# Mutations in an antibody Fv against a general stress protein 17M-like domain

The binder covers a largely helical, acidic surface of General stress protein 17M-like domain-containing protein, where glutamates and aspartates surround a small nonpolar patch. All structures and binding outcomes here come from computed models of the complex, not from measurement.

Target sequence: MKPAVKEFHDDTELMAEVRRQASSGISKHDLYVVSHDDDRTERVAGATDANEPADLNELVGTRYTKKGEELRAIFEEFDFSSDEASDLEEKLDHGKILLLINT

Starting Fv: VH: QVQLVESGGGVAQPGRSLRLSCAASGFAVKDHFMHWVRQAPGKGLEWVAGITKLLGKIYYTDSVKGRFTISRDNSRSTLYLDINSLRAEDTAVYYCARTVFLDDGSSAFLWGLGTLVTVSS VL: DIQVTQSPSSLSAFVGDRVTITCRASQGIKNHLNWYQQKPGRAPKLLISSASILQRGVPSRFTASGSGTHFTLTISSLQPEDFATYYCQQYYSHLAPAFGGGTKVDIK

Computed backbone of the complex, before any changes:
Amino acid sequence: MKPAVKEFHDDTELMAEVRRQASSGISKHDLYVVSHDDDRTERVAGATDANEPADLNELVGTRYTKKGEELRAIFEEFDFSSDEASDLEEKLDHGKILLLINT
Amino acid sequence: QVQLVESGGGVAQPGRSLRLSCAASGFAVKDHFMHWVRQAPGKGLEWVAGITKLLGKIYYTDSVKGRFTISRDNSRSTLYLDINSLRAEDTAVYYCARTVFLDDGSSAFLWGLGTLVTVSS
Amino acid sequence: DIQVTQSPSSLSAFVGDRVTITCRASQGIKNHLNWYQQKPGRAPKLLISSASILQRGVPSRFTASGSGTHFTLTISSLQPEDFATYYCQQYYSHLAPAFGGGTKVDIK
């Protein structure tokens, strides 16, 4: 069964939606964050602060940052067709971040 | 050094079972898409089975469904193919393969050495 | 599933000949096609990725092109070490990648 897909331009909007899903009872193990392997995005995965949520890793079971072809292969694991996987990967090429909700 | 080495091939009678092993070195099997590909004598390459990295989903070519089982032991970094109810047409060299995502943005197989299975009465 | 078909299934050629092998996909696969060379008793060796990209150490007499559903591999001047079987492989679908039936290139 294909997961629901939501797309975002930045981490702030993504985090708001992840928190909303968690508040509605969705397990973090059903949430996957997918982004393109990019020098600008790699620093976000390790950020921690006692007064700020660290914290995407605490709310999401998997955060996935890979090269585009590997991302296509991962989308295929989630039952997306090869054409759908290509379309999703193209969104990542244009700087989108995807949240997969795998109920 | 990245390497795949198959073992467990040999001569077997029809109706018997056989386990093939593929030992991976230089990487962890759990982190990659893994495959078995076979090649009957004088014939072409036939993809047989695969297991995905993230969700561990398993796929087979139709001709082997119900008889073949792909599995992995991540602690030993080893891939297996259990072949039950062996048939003469299962005679082939069996290759273990890993999907590699290349720097040019493509993907290809990294191949093992192959192990020969001969099914004869 | 995505199928690929190769032609010819075999050919005989002299050293120095130009040979061309074709691969056709059952649906559009963009440039997601590889070419492998296999010699007897050996595992396949990747020659070309992404329909046209020569791998490191592969002689420049090997060229390849194509996109969509039609792909070619050309050896411009066949050498003794090029007598082998050649396979195309689609990777547009990673879960069930498919190989062509192979083209055996023999010495004439």
């Amino acid at each position: 069964m294909k997961p629901a897909v939501k797309e975002f331009h930045d981490d702030t909007e993504l985090m708001a939606e992840v928190r909303r899903q968690a508040s509605s009872g969705i397990s973090k193990h059903d949430l996957y964050v997918v982004s393109h392997d990019d020098d600008r995005t790699e620093r976000v995965a390790g950020a921690t602060d006692a007064n700020e949520p660290a914290d995407l890793n605490e709310l999401v079971g998997t955060r996935y940052t890979k090269k585009g072809e590997e991302l296509r292969a991962i989308f295929e694991e989630f039952d997306f067709s090869s054409d759908e996987a290509s379309d999703l990967e193209e969104k990542l090429d244009h700087g989108k971040i995807l949240l997969l909700i795998n109920t | 050094q990245v390497q795949l080495v198959e073992s467990g091939g040999g001569v077997a009678q029809p109706g018997r079972s056989l386990r093939l092993s593929c030992a991976a070195s230089g990487f962890a099997v759990k982190d990659h898409f893994m495959h078995w590909v076979r090649q009957a004598p004088g014939k072409g390459l036939e993809w047989v089975a695969g297991i995905t990295k993230l969700l561990g989903k398993i796929y087979y070519t139709d001709s082997v469904k119900g008889r073949f089982t792909i599995s992995r032991d991540n602690s030993r970094s080893t891939l297996y193919l259990d072949i039950n109810s062996l048939r003469a047409e299962d005679t082939a060299v069996y290759y273990c393969a890993r999907t590699v995502f290349l720097d040019d943005g493509s993907s290809a197989f990294l191949w093992g050495l192959g192990t020969l299975v001969t099914v004869s009465s | 599933d995505i199928q690929v078909t190769q032609s010819p299934s075999s050919l005989s050629a002299f050293v120095g000949d130009r040979v061309t092998i074709t691969c056709r996909a059952s649906q559009g696969i963009k440039n997601h096609l590889n070419w492998y060379q296999q010699k007897p008793g050996r595992a396949p060796k990747l020659l070309i990725s992404s329909a046209s990209i020569l791998q490191r150490g592969v002689p420049s007499r090997f060229t390849a092109s194509g996109s969509g559903t039609h792909f070619t591999l050309t050896i411009s001047s066949l050498q003794p070490e090029d007598f082998a079987t050649y396979y195309c492989q689609q990777y547009y679908s990673h879960l069930a990648p498919a190989f062509g039936g192979g083209t055996k290139v023999d010495i004439k």

Numbering is sequential along each chain and follows no antibody scheme. Binder residues are labelled heavy-chain or light-chain, and unlabelled residues belong to the target. Each candidate is compared with the parent sequence, the best design up to that point.

(1) Heavy-chain T52R and L55F alter CDR-H2, where the threonine hydrogen-bonds to Glu77 and the leucine lies against Glu77 and Phe78. With these mutations, predicted affinity falls sharply. The model cannot place the binder reliably, so no new contacts can be described. The larger side chains may crowd the loop around Glu77.

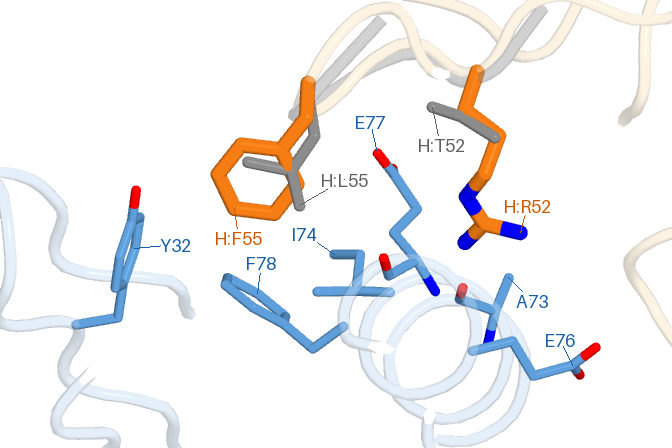
Heavy-chain T52R and L55F are overlaid on the parent's pose near Glu77 and Phe78, with old side chains gray, new ones orange and target residues blue. Here and below, any dashes link polar atoms that lie close in one sampled model; the text counts only contacts that most of the models share.

(2) Heavy-chain K53V replaces a lysine that pairs with Glu70 but sits near the like-charged Lys66, and heavy-chain G105N replaces a CDR-H3 glycine that grazes Glu69. The binding outlook is computed to be positive. The valine backbone hydrogen-bonds to Glu77, the asparagine bonds to the Glu69 backbone, and heavy-chain Phe33 and Leu54 gain contact with Ile74. Relief of repulsion and the added bonds may both contribute. This candidate becomes the parent sequence.

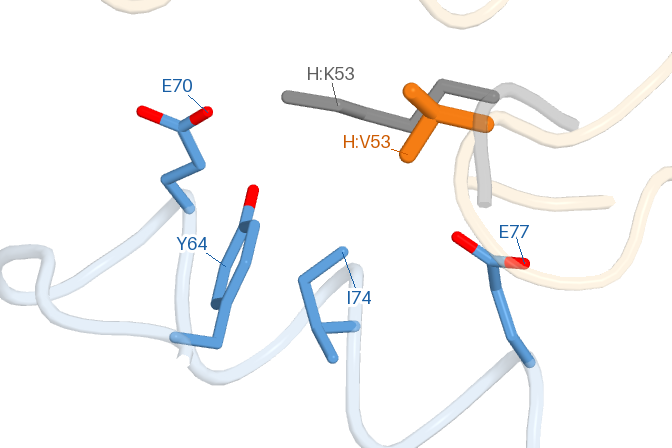
Heavy-chain K53V is shown with Tyr64, Glu70, Ile74 and Glu77.

(3) Heavy-chain F101I and S107D accompany light-chain Y92F. The phenylalanine covers Glu69, Glu70 and Ala73, the serine rests on Glu69, and the tyrosine hydrogen-bonds to Ser82 and Asp83. The variant is predicted to bind far worse. Isoleucine hardly reaches the helix, aspartate brings negative charge beside Glu69, and removing the tyrosine hydroxyl costs the Asp83 bond. Any of these could underlie the loss.

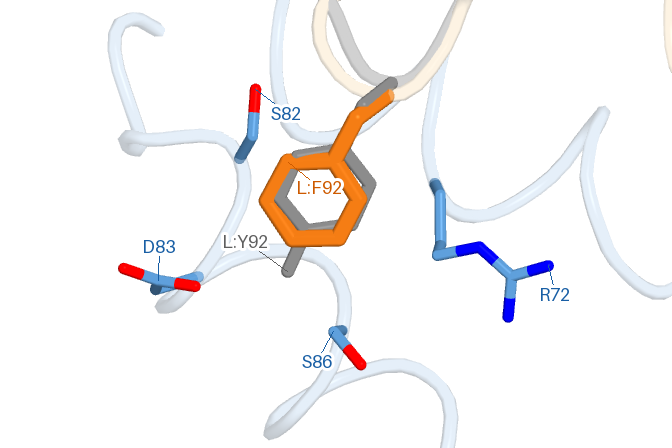
Light-chain Y92F is shown with Arg72, Ser82, Asp83 and Ser86.

(4) Heavy-chain L54G removes a side chain touching Ile74 and Phe78, while heavy-chain K57Y replaces a lysine that bonds to the Glu77 backbone and pairs with Asp79. The combination weakens modelled affinity. Both new residues make only glancing contact, and heavy-chain Val53 loses its bond to Glu77. CDR-H2 probably loosens without the nonpolar contact and the salt bridge.

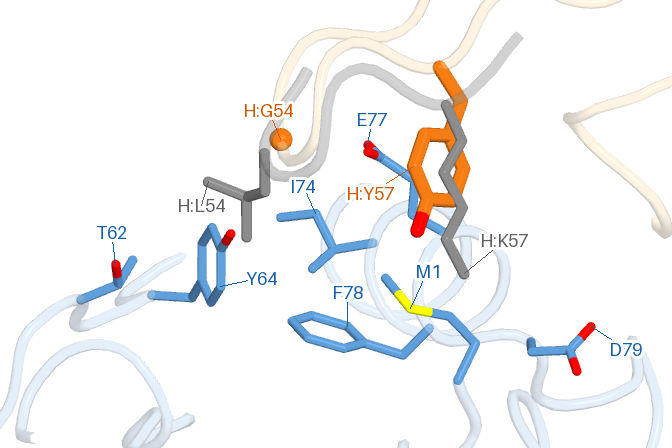
Heavy-chain L54G and K57Y are shown with Ile74, Glu77, Phe78 and Asp79.

(5) Heavy-chain N105G and S107T change two neighbours of Glu69, the asparagine bonded to its backbone and the serine resting against it. According to the structural model, they decrease binding. Glycine and threonine only skim Glu69. This fits a useful role for the asparagine's hydrogen bond, although the threonine may share responsibility.

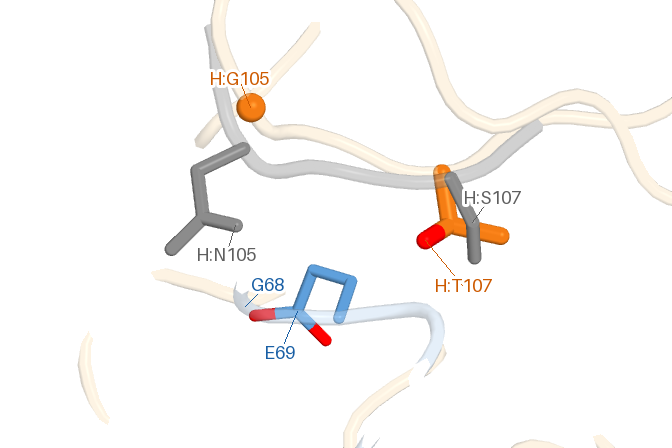
Heavy-chain N105G and S107T are shown with Gly68 and Glu69.

(6) Heavy-chain L54I reshapes the side chain on Ile74 and Phe78, and light-chain Y91H replaces a ring lying against Glu69. With both, predicted affinity stays about where it was, and the parent sequence is retained. Isoleucine adds contact with Tyr64 and Glu77, histidine hydrogen-bonds to Glu69, and heavy-chain Asp104 bonds to His36. Heavy-chain Phe33 leaves Ile74 and Glu77, so gains and losses may cancel.

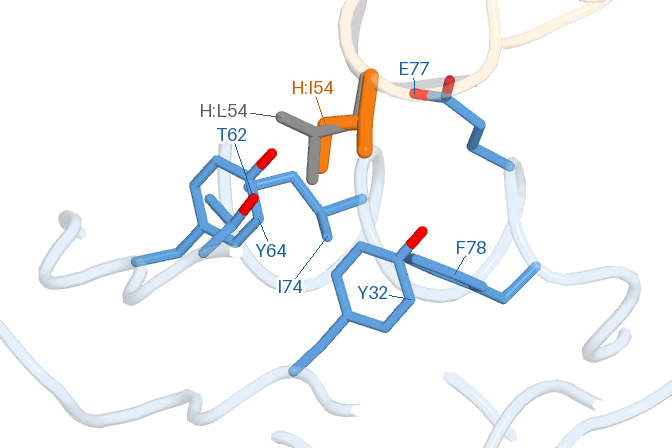
Heavy-chain L54I is shown with Tyr64, Ile74, Glu77 and Phe78.

(7) Heavy-chain F33A removes a CDR-H1 ring spanning Ala73, Ile74 and Glu77, and light-chain Y91R replaces the tyrosine on Glu69. The predicted outlook is roughly neutral, and neither mutation is kept. Alanine has no lasting contact, whereas arginine forms a salt bridge with Glu69. That pairing and new CDR-H3 backbone bonds to Glu69 may offset the missing ring and lost light-chain bonds to Glu76 and Ser82.

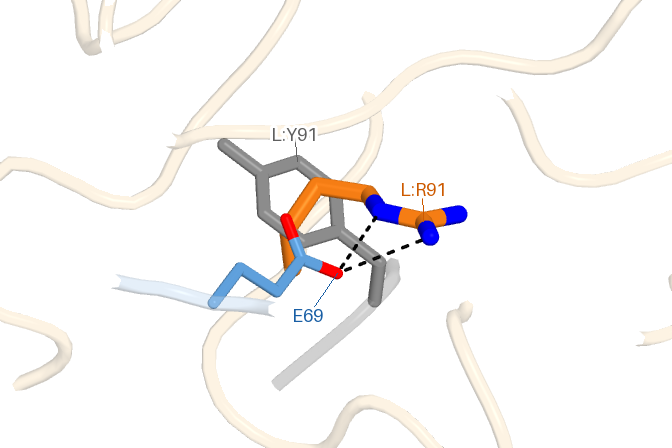
Light-chain Y91R is shown with Glu69.

(8) Heavy-chain F33K, V53N and F101M replace, respectively, the ring over Ala73, Ile74 and Glu77, the valine bonded to Glu77, and the ring over Glu69, Glu70 and Ala73. This variant is expected to bind worse. Lysine gains a salt bridge to Glu77, but asparagine loses the backbone bond and methionine misses Ala73. A flexible chain may cover this helix face less well than a flat ring.

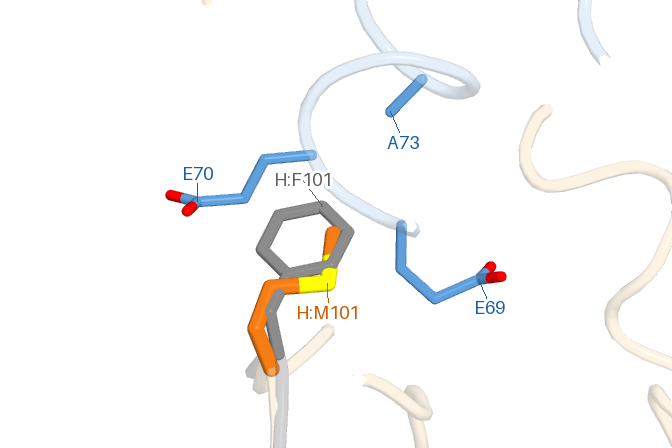
Heavy-chain F101M is shown with Glu69, Glu70 and Ala73.

(9) Heavy-chain L54F and G56N enlarge the leucine on Ile74 and Phe78 and a glycine at the edge of Glu77. They leave computed affinity essentially as is and are not carried forward. Phenylalanine reaches Tyr64 and Glu70 but gives up Phe78, and asparagine stays peripheral. The ring appears to trade one contact for others without net benefit.

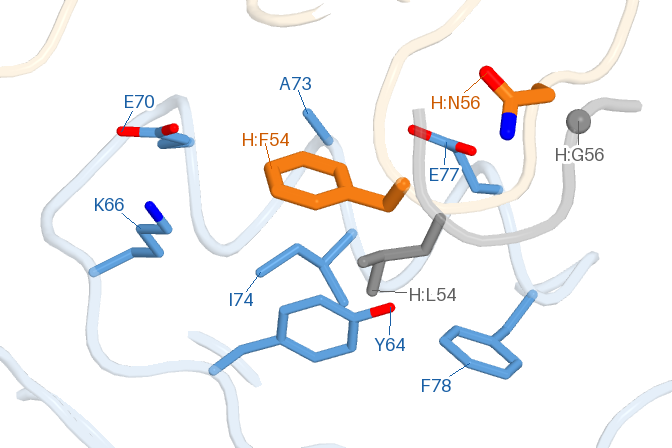
Heavy-chain L54F and G56N are shown with Tyr64, Glu70, Ile74, Glu77 and Phe78.

(10) Heavy-chain F101N and S107R alter the ring over Glu69, Glu70 and Ala73 and the serine on Glu69, while light-chain S93M replaces a serine brushing Glu76 and Ser82. According to the model, binding decreases greatly. No dependable bound arrangement emerges. Loss of the ring or crowding by arginine is a plausible cause, despite arginine's complementary charge.

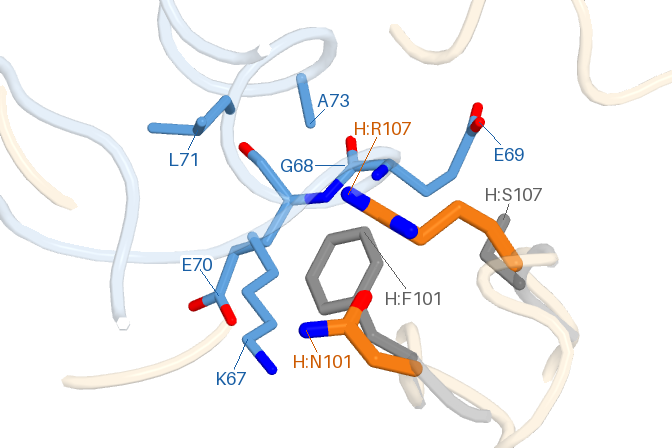
Heavy-chain F101N and S107R are overlaid on the parent's pose near Glu69, Glu70 and Ala73.

(11) Heavy-chain G56Y joins light-chain Y92R and L95M. The glycine grazes Glu77, the tyrosine lies along Ser82 and Asp83, and the leucine rests on Glu76. With these mutations, predicted affinity falls. Arginine pairs with Asp83, but methionine and the new tyrosine make only faint contacts, and light-chain Lys30 loses its bond to Ser86. The salt bridge apparently fails to make up for a looser fit.

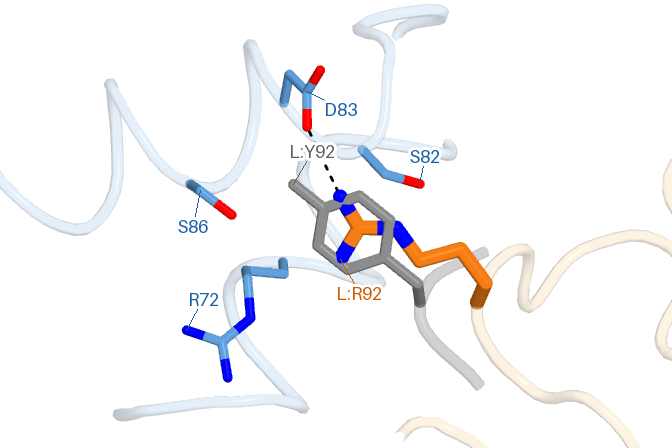
Light-chain Y92R is shown with Arg72, Ser82, Asp83 and Ser86.

(12) Heavy-chain F33L shrinks the side chain on Ala73, Ile74 and Glu77, and light-chain S93L replaces the serine near Glu76 and Ser82. The modelled binding outlook is negative. Neither leucine engages the target firmly, light-chain Lys30 releases Ser86, and light-chain Tyr92 no longer lies against Asp83. The cost may be spread across both chains.

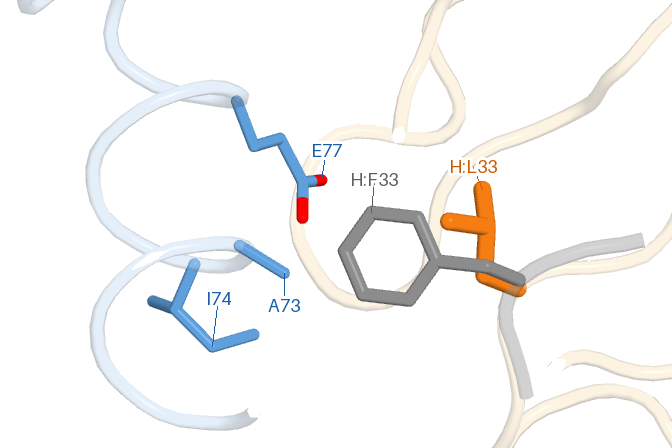
Heavy-chain F33L is shown with Ala73, Ile74 and Glu77.

(13) Heavy-chain V53I, L54M and L55I change residues whose backbones bond to Glu77, with the leucines together covering Tyr32, Ile74 and Phe78. The variant is predicted to bind worse. Those bonds persist and methionine spreads over a wider area, but heavy-chain Ile55 misses Tyr32 and heavy-chain Lys57 loses its bond to the Glu77 backbone. The wider coverage may come at the expense of loop fit.

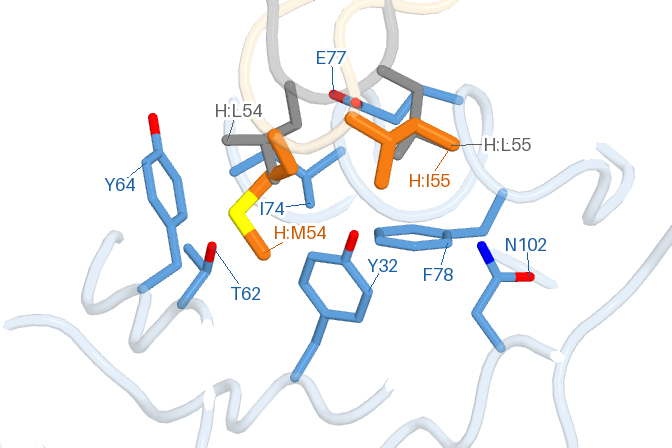
Heavy-chain L54M and L55I are shown with Tyr32, Tyr64, Ile74, Glu77 and Phe78.

(14) Heavy-chain F33I and Y59D accompany light-chain L95R. The phenylalanine spans Ala73, Ile74 and Glu77, the tyrosine just reaches Asp79, and the leucine contacts Glu76. The set improves predicted affinity. Arginine keeps the Glu76 contact, adds hydrogen bonds to that residue and forms a salt bridge with Asp79, while isoleucine and aspartate make little or no contact. Arginine is thus the likeliest contributor, though it is not tested alone. All three mutations enter the parent sequence.

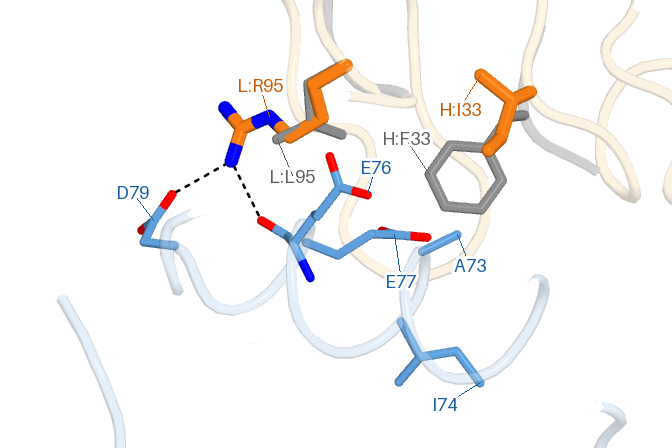
Light-chain L95R and heavy-chain F33I are shown with Ala73, Glu76, Glu77 and Asp79.

(15) Light-chain Y91H and S93D replace a tyrosine whose backbone now bonds to Arg72 and the serine bordering Glu76 and Ser82. According to the structural model, binding is about unchanged, so the parent sequence stands. Histidine and heavy-chain Ser107 gain bonds to Glu69, but aspartate lies near Glu76, and the backbone of light-chain Arg95 loses its bond there. Repulsion may cancel the gains.

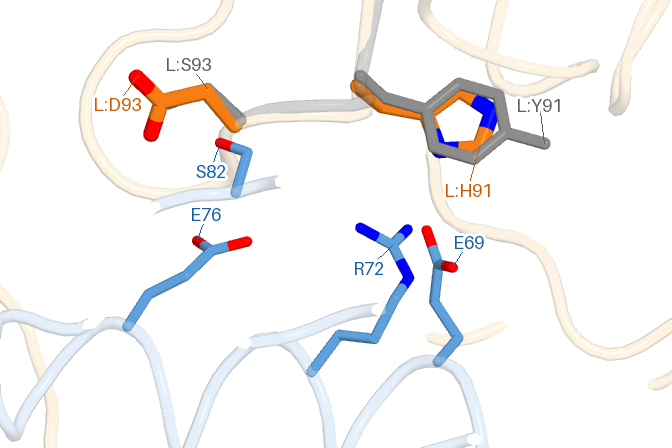
Light-chain Y91H and S93D are shown with Glu69, Arg72, Glu76 and Ser82.

(16) Heavy-chain L54H and G56I replace the leucine, now against Tyr64, Ile74 and Glu77, and the glycine beside Glu77. With this pair, predicted affinity rises, and both mutations are kept. Histidine makes the same contacts as leucine, isoleucine remains marginal, and light-chain His32 loses a bond to Glu69. The contacts do not explain the improvement.

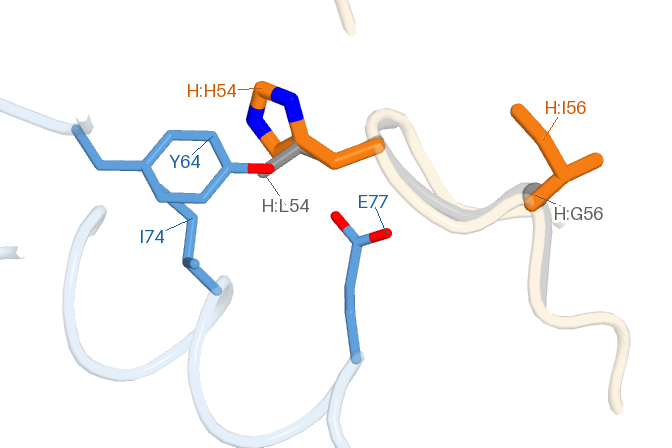
Heavy-chain L54H and G56I are shown with Tyr64, Ile74 and Glu77.

Candidate 16 is the best design overall and is predicted to bind far better than the starting Fv, with a confidently modelled interface. It carries heavy-chain F33I, K53V, L54H, G56I, Y59D and G105N, and light-chain L95R.

Final Fv: VH: QVQLVESGGGVAQPGRSLRLSCAASGFAVKDHIMHWVRQAPGKGLEWVAGITVHLIKIDYTDSVKGRFTISRDNSRSTLYLDINSLRAEDTAVYYCARTVFLDDNSSAFLWGLGTLVTVSS VL: DIQVTQSPSSLSAFVGDRVTITCRASQGIKNHLNWYQQKPGRAPKLLISSASILQRGVPSRFTASGSGTHFTLTISSLQPEDFATYYCQQYYSHRAPAFGGGTKVDIK

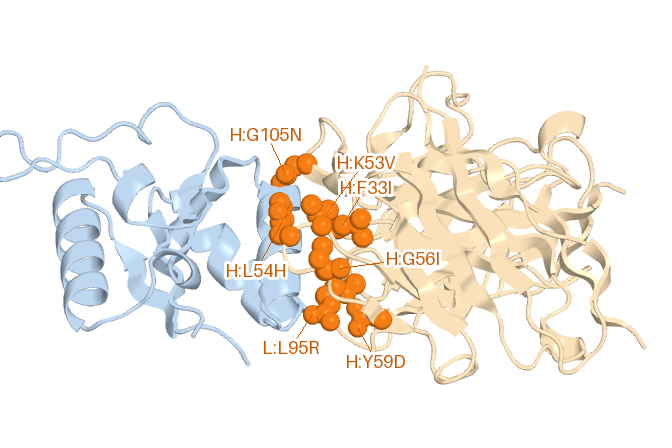
The final complex is shown with the target pale blue, the binder pale orange and the side chains that differ from the start as orange spheres.

The predictions favor a binder that surrounds Glu77 with hydrogen bonds from heavy-chain Thr52 and the backbone of heavy-chain positions 53 to 55. Heavy-chain His54 and Leu55 cover the nonpolar patch of Tyr64, Ile74 and Phe78, and the first of these positions tolerates several sizeable side chains. Near Glu69, the favored designs keep the aromatic heavy-chain Phe101, the hydrogen-bonding heavy-chain Asn105 and the small heavy-chain Ser107. Long basic side chains, heavy-chain Lys57 and light-chain Arg95, suit Asp79, while the polar rings of light-chain His94 and Tyr92 bond to Glu69, Glu76 and Asp83 between them.

The predictions disfavor enlarging heavy-chain positions 52 and 55 together, replacing the heavy-chain Phe101 ring, and placing like charges beside Lys66 or Glu69. Added salt bridges do not reliably help when close contacts are lost with them. Because every candidate combines mutations, these preferences for individual positions remain inferences.